The target is bacterial 50S ribosomal protein L30.

Target sequence: MKEGLKVKVRQIRSAAGRMKQVGATLSALGLGRIGREREHVINAPIWGMLRRVRHLIRVTESQSAAEN

Starting minibinder sequence: SEEEEVARASEEVMRKAADALTALEEKPSESVDQMRRLIVELFSLWEEVDEAPSLKALKKAHRRLMRFYGKLLRLLQ

Structure prediction before any mutation:
């Protein structure tokens, strides 16, 4: 596995009206409120979580803030 | 309906692209930065499909997703 394959995951939509499993997945990712952001190393479990909640999150490059 | 068929096809390609990216991550062929960009691009394409406001827009997003998947397959070779 490549070390350092990190992405930033930000919650952009509420889990309201979704199944309880969706909320649990957001909590496992360290999210749970719109605007919360966490870095994650991509692996099979994390990838599955991100796909499950893909409609509620935005994924960006983890180093986009460092260039200036 | 055609919308349902295109949506179903897009879901399948999204799954296949995710699998291809996982396989690429395991190979020492691409830089960490390039892999990161490929992942971000995949999520952007997923969002484009999910937020498509019309069948025309959905078909456009699907074609872009298919093109992206083809790129991943070539990188895996």
């Amino acid at each position: 596995m490549k070390e350092g394959l990190k992405v930033k995951v930000r919650q952009i939509r509420s889990a309201a009206g979704r199944m309880k499993q969706v909320g649990a997945t957001l909590s496992a990712l360290g999210l749970g409120r719109i605007g919360r952001e966490r870095e994650h190393v991509i692996n099979a479990p994390i990838w599955g979580m991100l796909r499950r909640v893909r409609h509620l999150i935005r994924v960006t490059e983890s180093q986009s803030a460092a260039e200036n | 309906s055609e919308e349902e068929e295109v949506a179903r096809a897009s879901e399948e390609v999204m799954r296949k692209a995710a699998d291809a990216l996982t396989a690429l991550e395991e190979k020492p062929s691409e830089s960490v930065d390039q892999m990161r960009r490929l992942i971000v691009e995949l999520f952007s394409l997923w969002e484009e499909v999910d937020e498509a406001p019309s069948l025309k827009a959905l078909k456009k997003a699907h074609r872009r997703l298919m093109r992206f998947y083809g790129k991943l397959l070539r990188l895996l070779q």

All structures and shifts in binding described here are computational predictions, and none has been confirmed by measurement.

## Round 1: L24E

Owing to L24E, the complex is predicted to weaken. Leu24, in the binder's first helix, only grazes target Lys2, yet with glutamate there the binder cannot be placed reliably. So small a contact does not explain the loss. The starting design remains the running best.

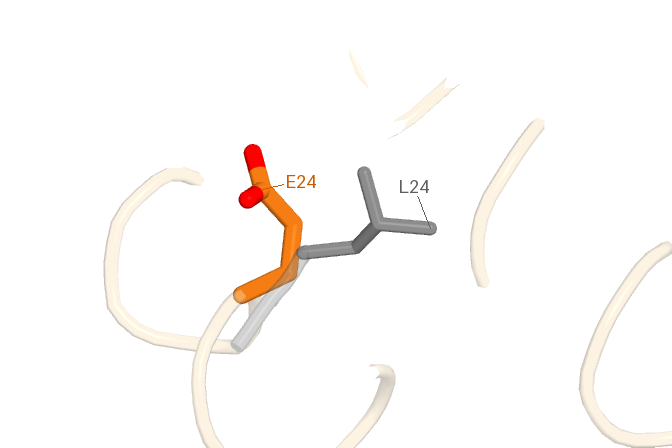
L24E laid onto the earlier pose, with the old side chain gray, the new one orange and no target residue (blue in other close-ups) near enough to draw. Here and below, any dashes link polar atoms that lie close in one sampled model; the description keeps to bonds found in a majority of the models.

## Round 2: W46V

The binder bearing W46V is predicted to underperform the running best. Trp46, in the second helix, rests against target Trp47 and Arg54, whereas the valine variant has no dependable pose. This version of the binder may need the large ring for support, and Trp46 stays.

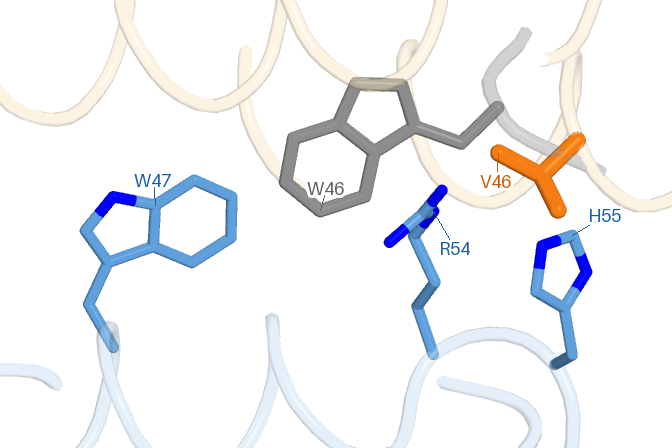
W46V with target Trp47, Arg54 and His55.

## Round 3: E47I

Let's talk about E47I. It leaves predicted binding about the same. On the second helix, Glu47's salt bridge to target Arg58 gives way to isoleucine packing against that arginine. Other contacts rearrange too, but the charge pair appears replaceable. The change is not kept.

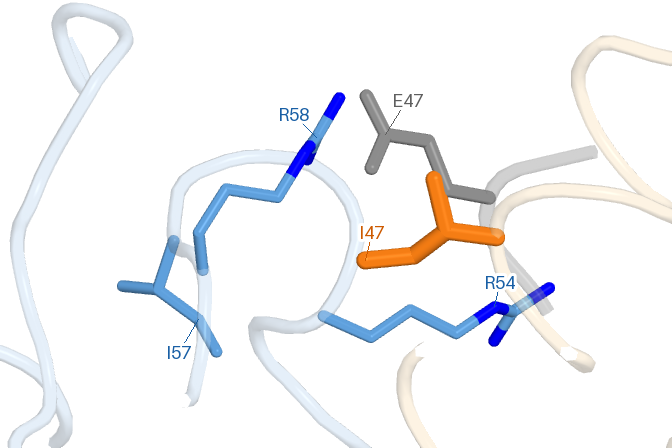
E47I with target Arg54, Ile57 and Arg58.

## Round 4: L42F

With L42F, the complex is expected to hold much as before. Either side chain at this second-helix position lies against target Trp47. The pose shifts, and among other exchanges binder Thr22 gains a hydrogen bond to target Arg51 while binder Glu11 loses its salt bridge to target Arg54. Gains and losses may cancel, and Leu42 stays.

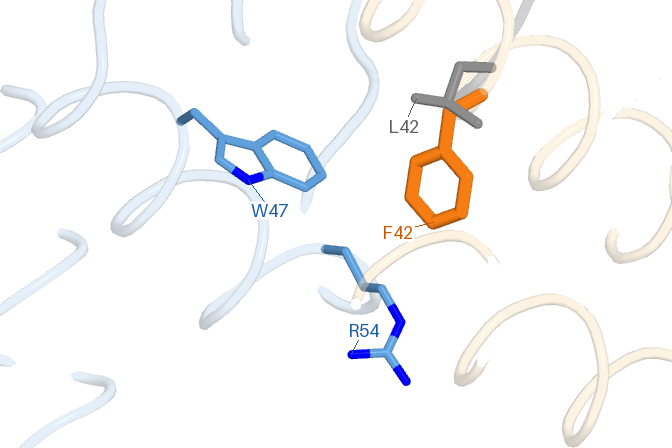
L42F with target Trp47 and Arg54.

## Round 5: T22V

The binder bearing T22V falls short of the running best in predicted binding. Thr22, on the first helix, just brushes target Trp47, and valine leaves the binder's placement uncertain. The two side chains are similar in shape, which suggests that threonine's hydroxyl matters. Thr22 is retained.

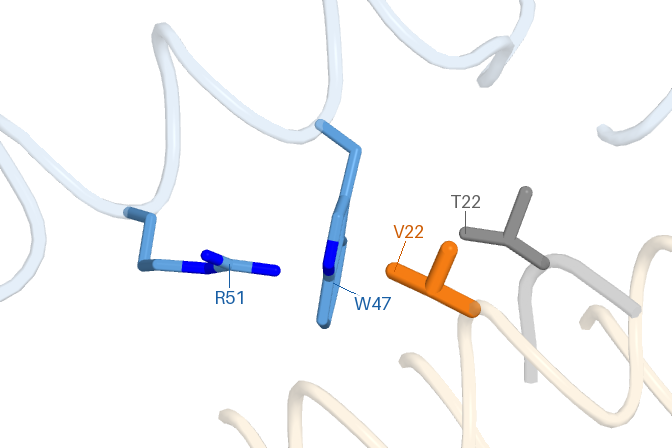
T22V with target Trp47 and Arg51.

## Round 6: E26Q

Consider E26Q. It makes little difference to modelled binding. Neither glutamate nor glutamine at this first-helix position keeps in touch with the target, so removing the charge probably has little to act on. The change is set aside.

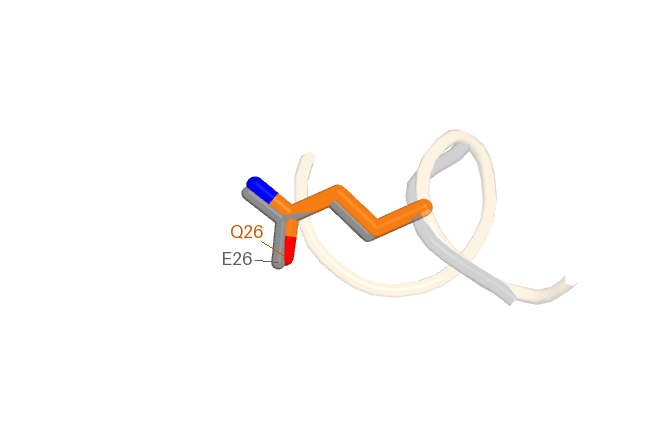
E26Q with the old binder laid onto the new pose and no target residue near enough to draw.

## Round 7: E30V

Owing to E30V, the complex is predicted to strengthen greatly. Glu30, in the loop between the binder's helices, hardly reaches target Lys2. Val30 packs against that lysine and forms a backbone hydrogen bond to it, and binder Lys27 adds another, although binder Trp46 leaves target Trp47. Valine favors an extended backbone, which may help align the loop with the target's N-terminus. This variant becomes the running best.

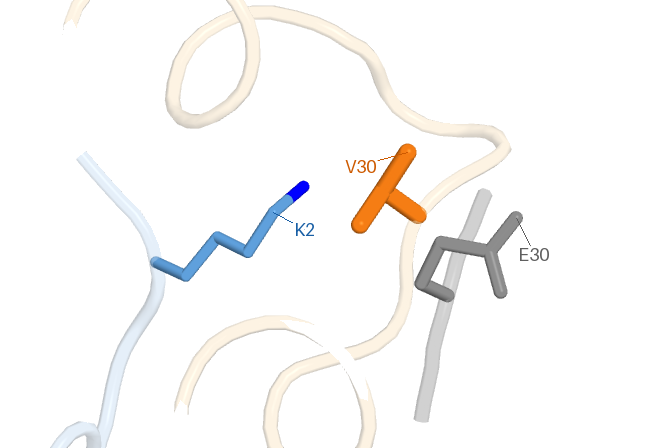
E30V with target Lys2.

## Round 8: W46V

The binder bearing W46V, now alongside Val30, is predicted to underperform the running best by a wide margin. Here Trp46 leans on target Arg51 and Arg54, and valine again yields no reliable pose. The new loop contacts apparently cannot make up for the missing ring, so the change is dropped.

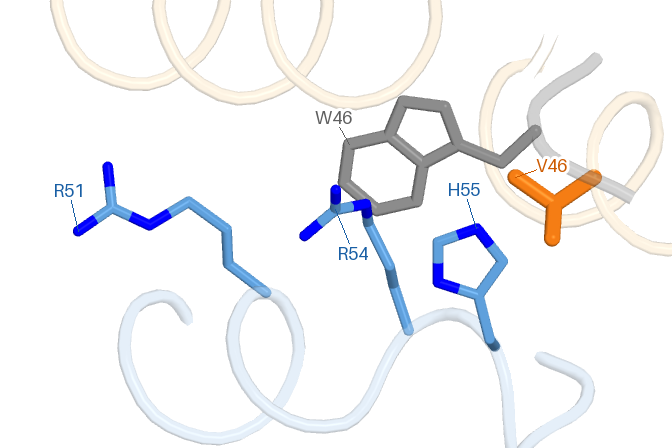
W46V with target Arg51, Arg54 and His55.

## Round 9: D19E

Let's turn to D19E. It hurts predicted binding. Asp19, on the first helix, forms a salt bridge with target Arg51, while Glu19 finds no lasting partner. The charge is the same, so the extra methylene probably carries the carboxylate out of position. Asp19 stays.

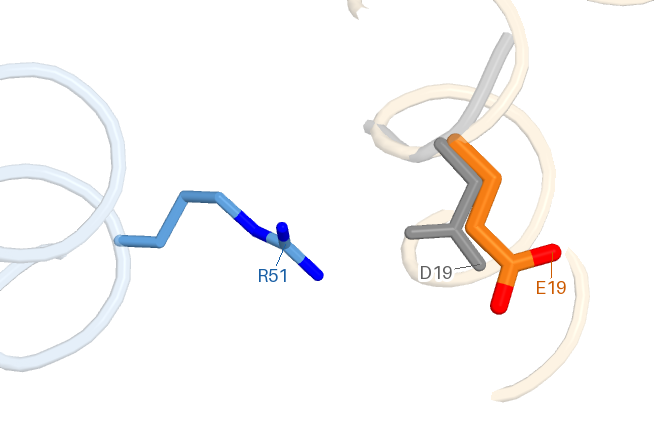
D19E with target Arg51.

## Round 10: R15D

Owing to R15D, the modelled complex strengthens. Arg15, on the first helix, holds a positive charge at the fringe of target Arg51. Asp15 instead forms salt bridges with target Arg51 and Arg54, and binder Met14 settles against the latter. Turning repulsion into attraction is the likely benefit. R15D joins E30V in the running best.

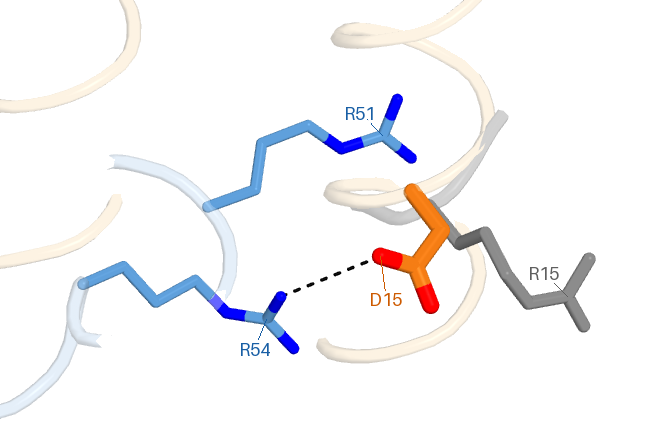
R15D with target Arg51 and Arg54.

## Round 11: V32D

The binder bearing V32D is computed to bind far more weakly than the running best. Val32, early in the second helix, nestles against target Lys2 and Leu5, but aspartate holds neither. The pose shifts, and binder Met35 and Ile39 also lose target Leu5. A charge seems to disrupt this hydrophobic cluster, and Val32 stays.

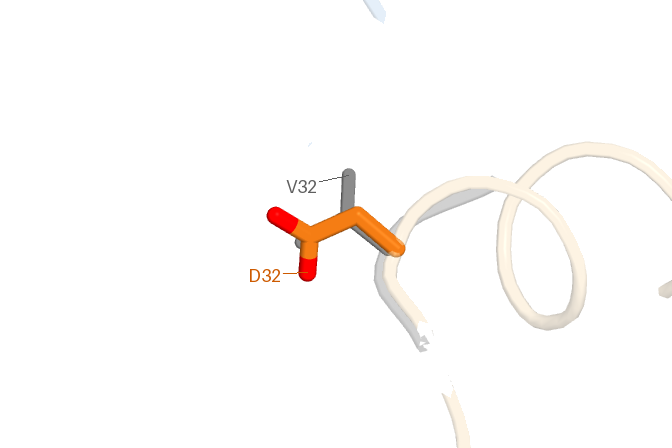
V32D with the old binder laid onto the new pose and no target residue near enough to draw.

## Round 12: A18T

Let's talk about A18T. It sharply reduces predicted binding. Ala18, on the first helix, sits against target Arg51, and threonine also reaches target Trp47. However, binder Asp15 loses its bridge to target Arg51, and binder Ile39 leaves target Leu5. A side chain that branches beside the backbone may fit this helical site poorly. The change is discarded.

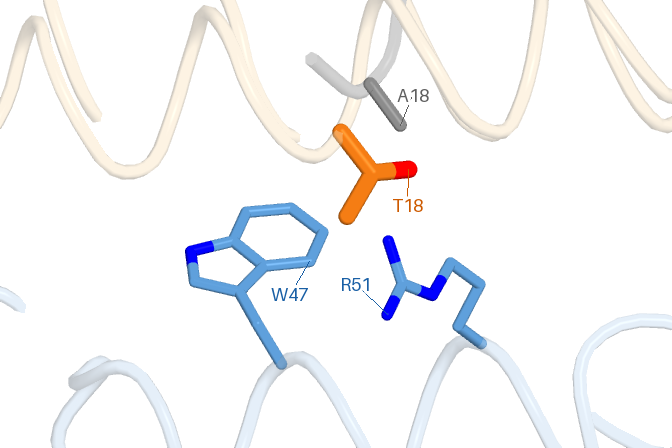
A18T with target Trp47 and Arg51.

## Round 13: T22D

Owing to T22D, the complex is expected to weaken greatly. In the running best, Thr22 hydrogen-bonds to target Trp47, which aspartate only skims. Together with the valine result, this suggests a site suited to a small, neutral, polar group. Thr22 stays.

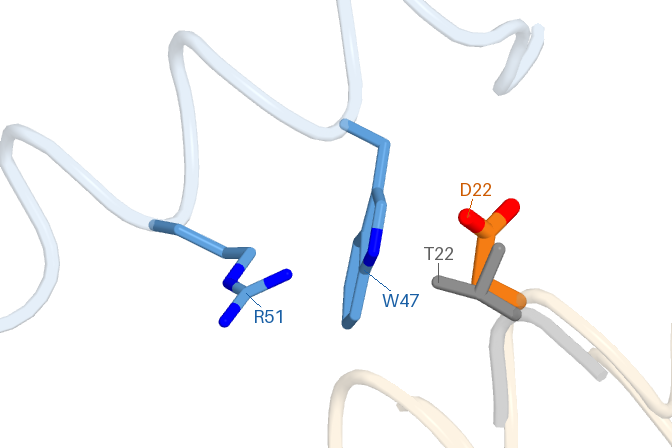
T22D with target Trp47 and Arg51.

## Round 14: D19E

The binder bearing D19E, this time with Asp15 present, falls far below the running best in predicted binding. Asp19's salt bridge to target Arg51 dwindles to a glancing contact. The neighboring acid does not appear to compensate, and the shorter side chain is retained.

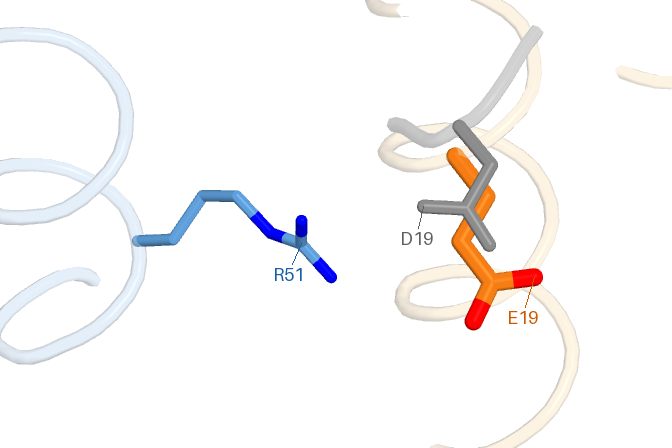
D19E with target Arg51.

## Round 15: A18W

Now take A18W. It leaves computed binding about where it was. Alanine meets only target Arg51, while tryptophan spreads across target Trp47, Leu50, Arg51 and Arg54. Meanwhile, binder Phe43 loses target Trp47 and Leu50, and binder Trp46 loses target Arg54. The ring seems to take over its neighbors' packing, and its tolerance argues against size as threonine's problem. Ala18 stays.

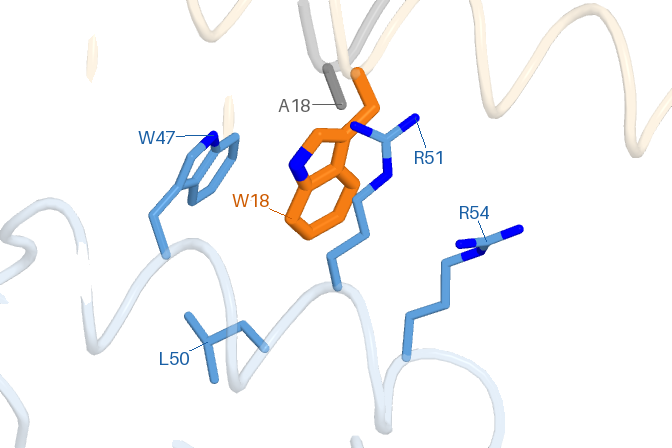
A18W with target Trp47, Leu50, Arg51 and Arg54.

## Round 16: R36K

Owing to R36K, the complex is predicted to become much weaker. Arg36, on the second helix, lightly touches target Gly4 through Val7, and lysine keeps all but Val7. Elsewhere, binder Met14 loses target Arg54 and binder Ile39 gains target Ile42. These modest differences do not explain so large a drop. Arg36 is retained.

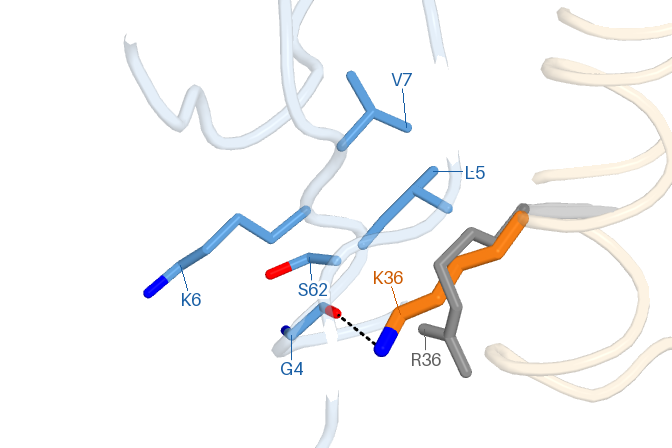
R36K with target Gly4, Leu5, Lys6 and Val7.

## Round 17: W46V

The binder bearing W46V, now with both Val30 and Asp15, is predicted to outperform the running best by far. Trp46 contacts only target Arg54, whereas valine fits against target Arg54 and His55. Binder Met14, Ile39 and Glu47 gain packing with target His55, Ile42 and Ile12, respectively, though binder Asp15 loses its bridge to target Arg51.

Only R15D separates this background from that of round 8, so the benefit depends on it. Perhaps once Asp15 secures the first helix, the ring is no longer needed and a smaller residue permits a closer fit. W46V is carried forward.

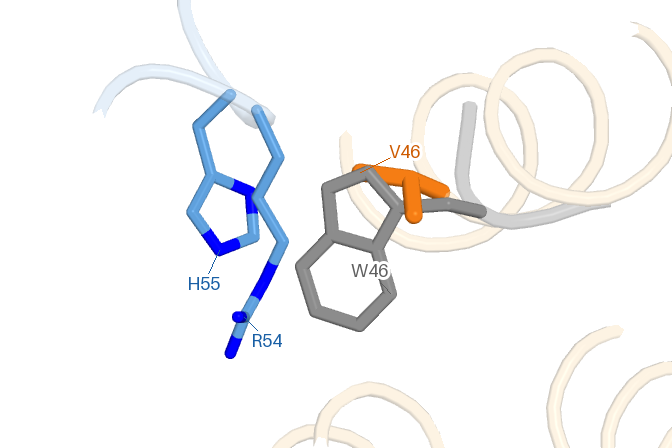
W46V with target Arg54 and His55.

## Round 18: R36K

Let's revisit R36K with Val46 in place. It has little effect on predicted binding. Arg36 now hydrogen-bonds to the backbone of target Gly4 and Lys6 and lies against target Glu61. Lysine keeps the Gly4 bond and packs with target Leu5. The fit around binder Val46 may make this position more forgiving, but the change is not adopted.

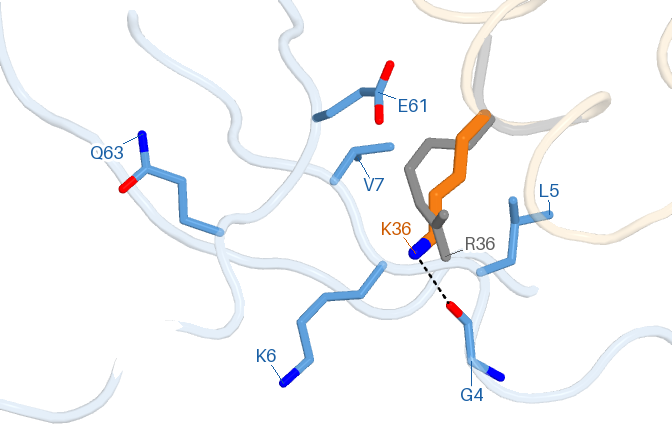
R36K with target Gly4, Leu5, Lys6 and Glu61.

## Round 19: L24D

Owing to L24D, the modelled complex weakens severely. Leu24 still only grazes target Lys2, and the aspartate variant has no trustworthy placement. Since both acids fare poorly here, leucine may support the binder's own fold near the loop, though the target contacts cannot show this. Leu24 stays.

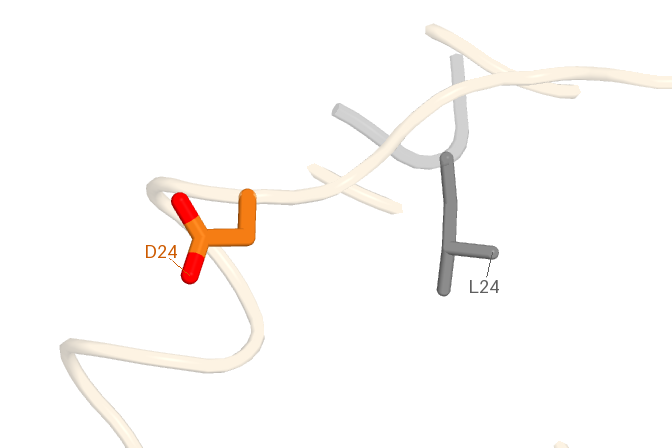
L24D laid onto the earlier pose, with no target residue near enough to draw.

## The resulting design

The best design overall carries R15D+E30V+W46V. It has a confidently modelled interface and is predicted to bind far better than the start.

Final sequence: SEEEEVARASEEVMDKAADALTALEEKPSVSVDQMRRLIVELFSLVEEVDEAPSLKALKKAHRRLMRFYGKLLRLLQ

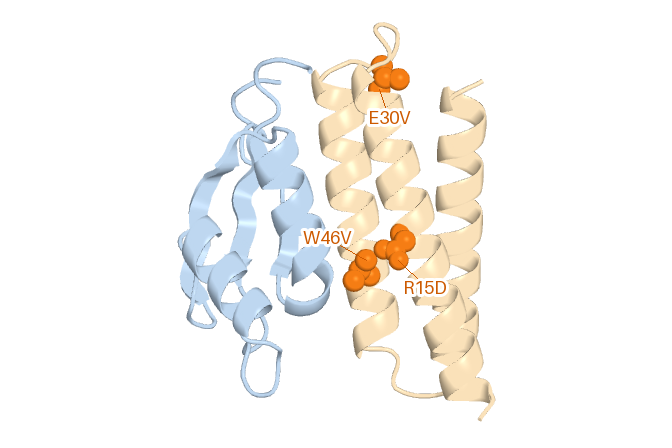
The final complex, with the target pale blue, the binder pale orange and the side chains changed by R15D+E30V+W46V as orange spheres.

The predictions favor a binder that holds two regions of this target. At the target helix bearing Arg51 and Arg54, they favor acids on the binder's first helix: Glu11, Asp15 and Asp19, the last specifically as aspartate. Nearby, target Trp47 takes a hydrogen bond from binder Thr22 and hydrophobic packing from binder Leu21, Ile39 and Phe43. Binder position 46 does better with valine once Asp15 is present, and with tryptophan before that.

At the target's N-terminal stretch, the predictions favor nonpolar binder residues, Val30, Val32 and Met35, around target Lys2 and Leu5, supported by backbone hydrogen bonds from the binder's loop. Arginine is the safer choice at binder position 36.

In the binder, the predictions argue against acids at positions 22, 24, 30 and 32, arginine at 15, threonine at 18 and valine at 22. Larger aromatic side chains at 18 or 42 bring no predicted gain, so a new contact should be weighed against those it displaces.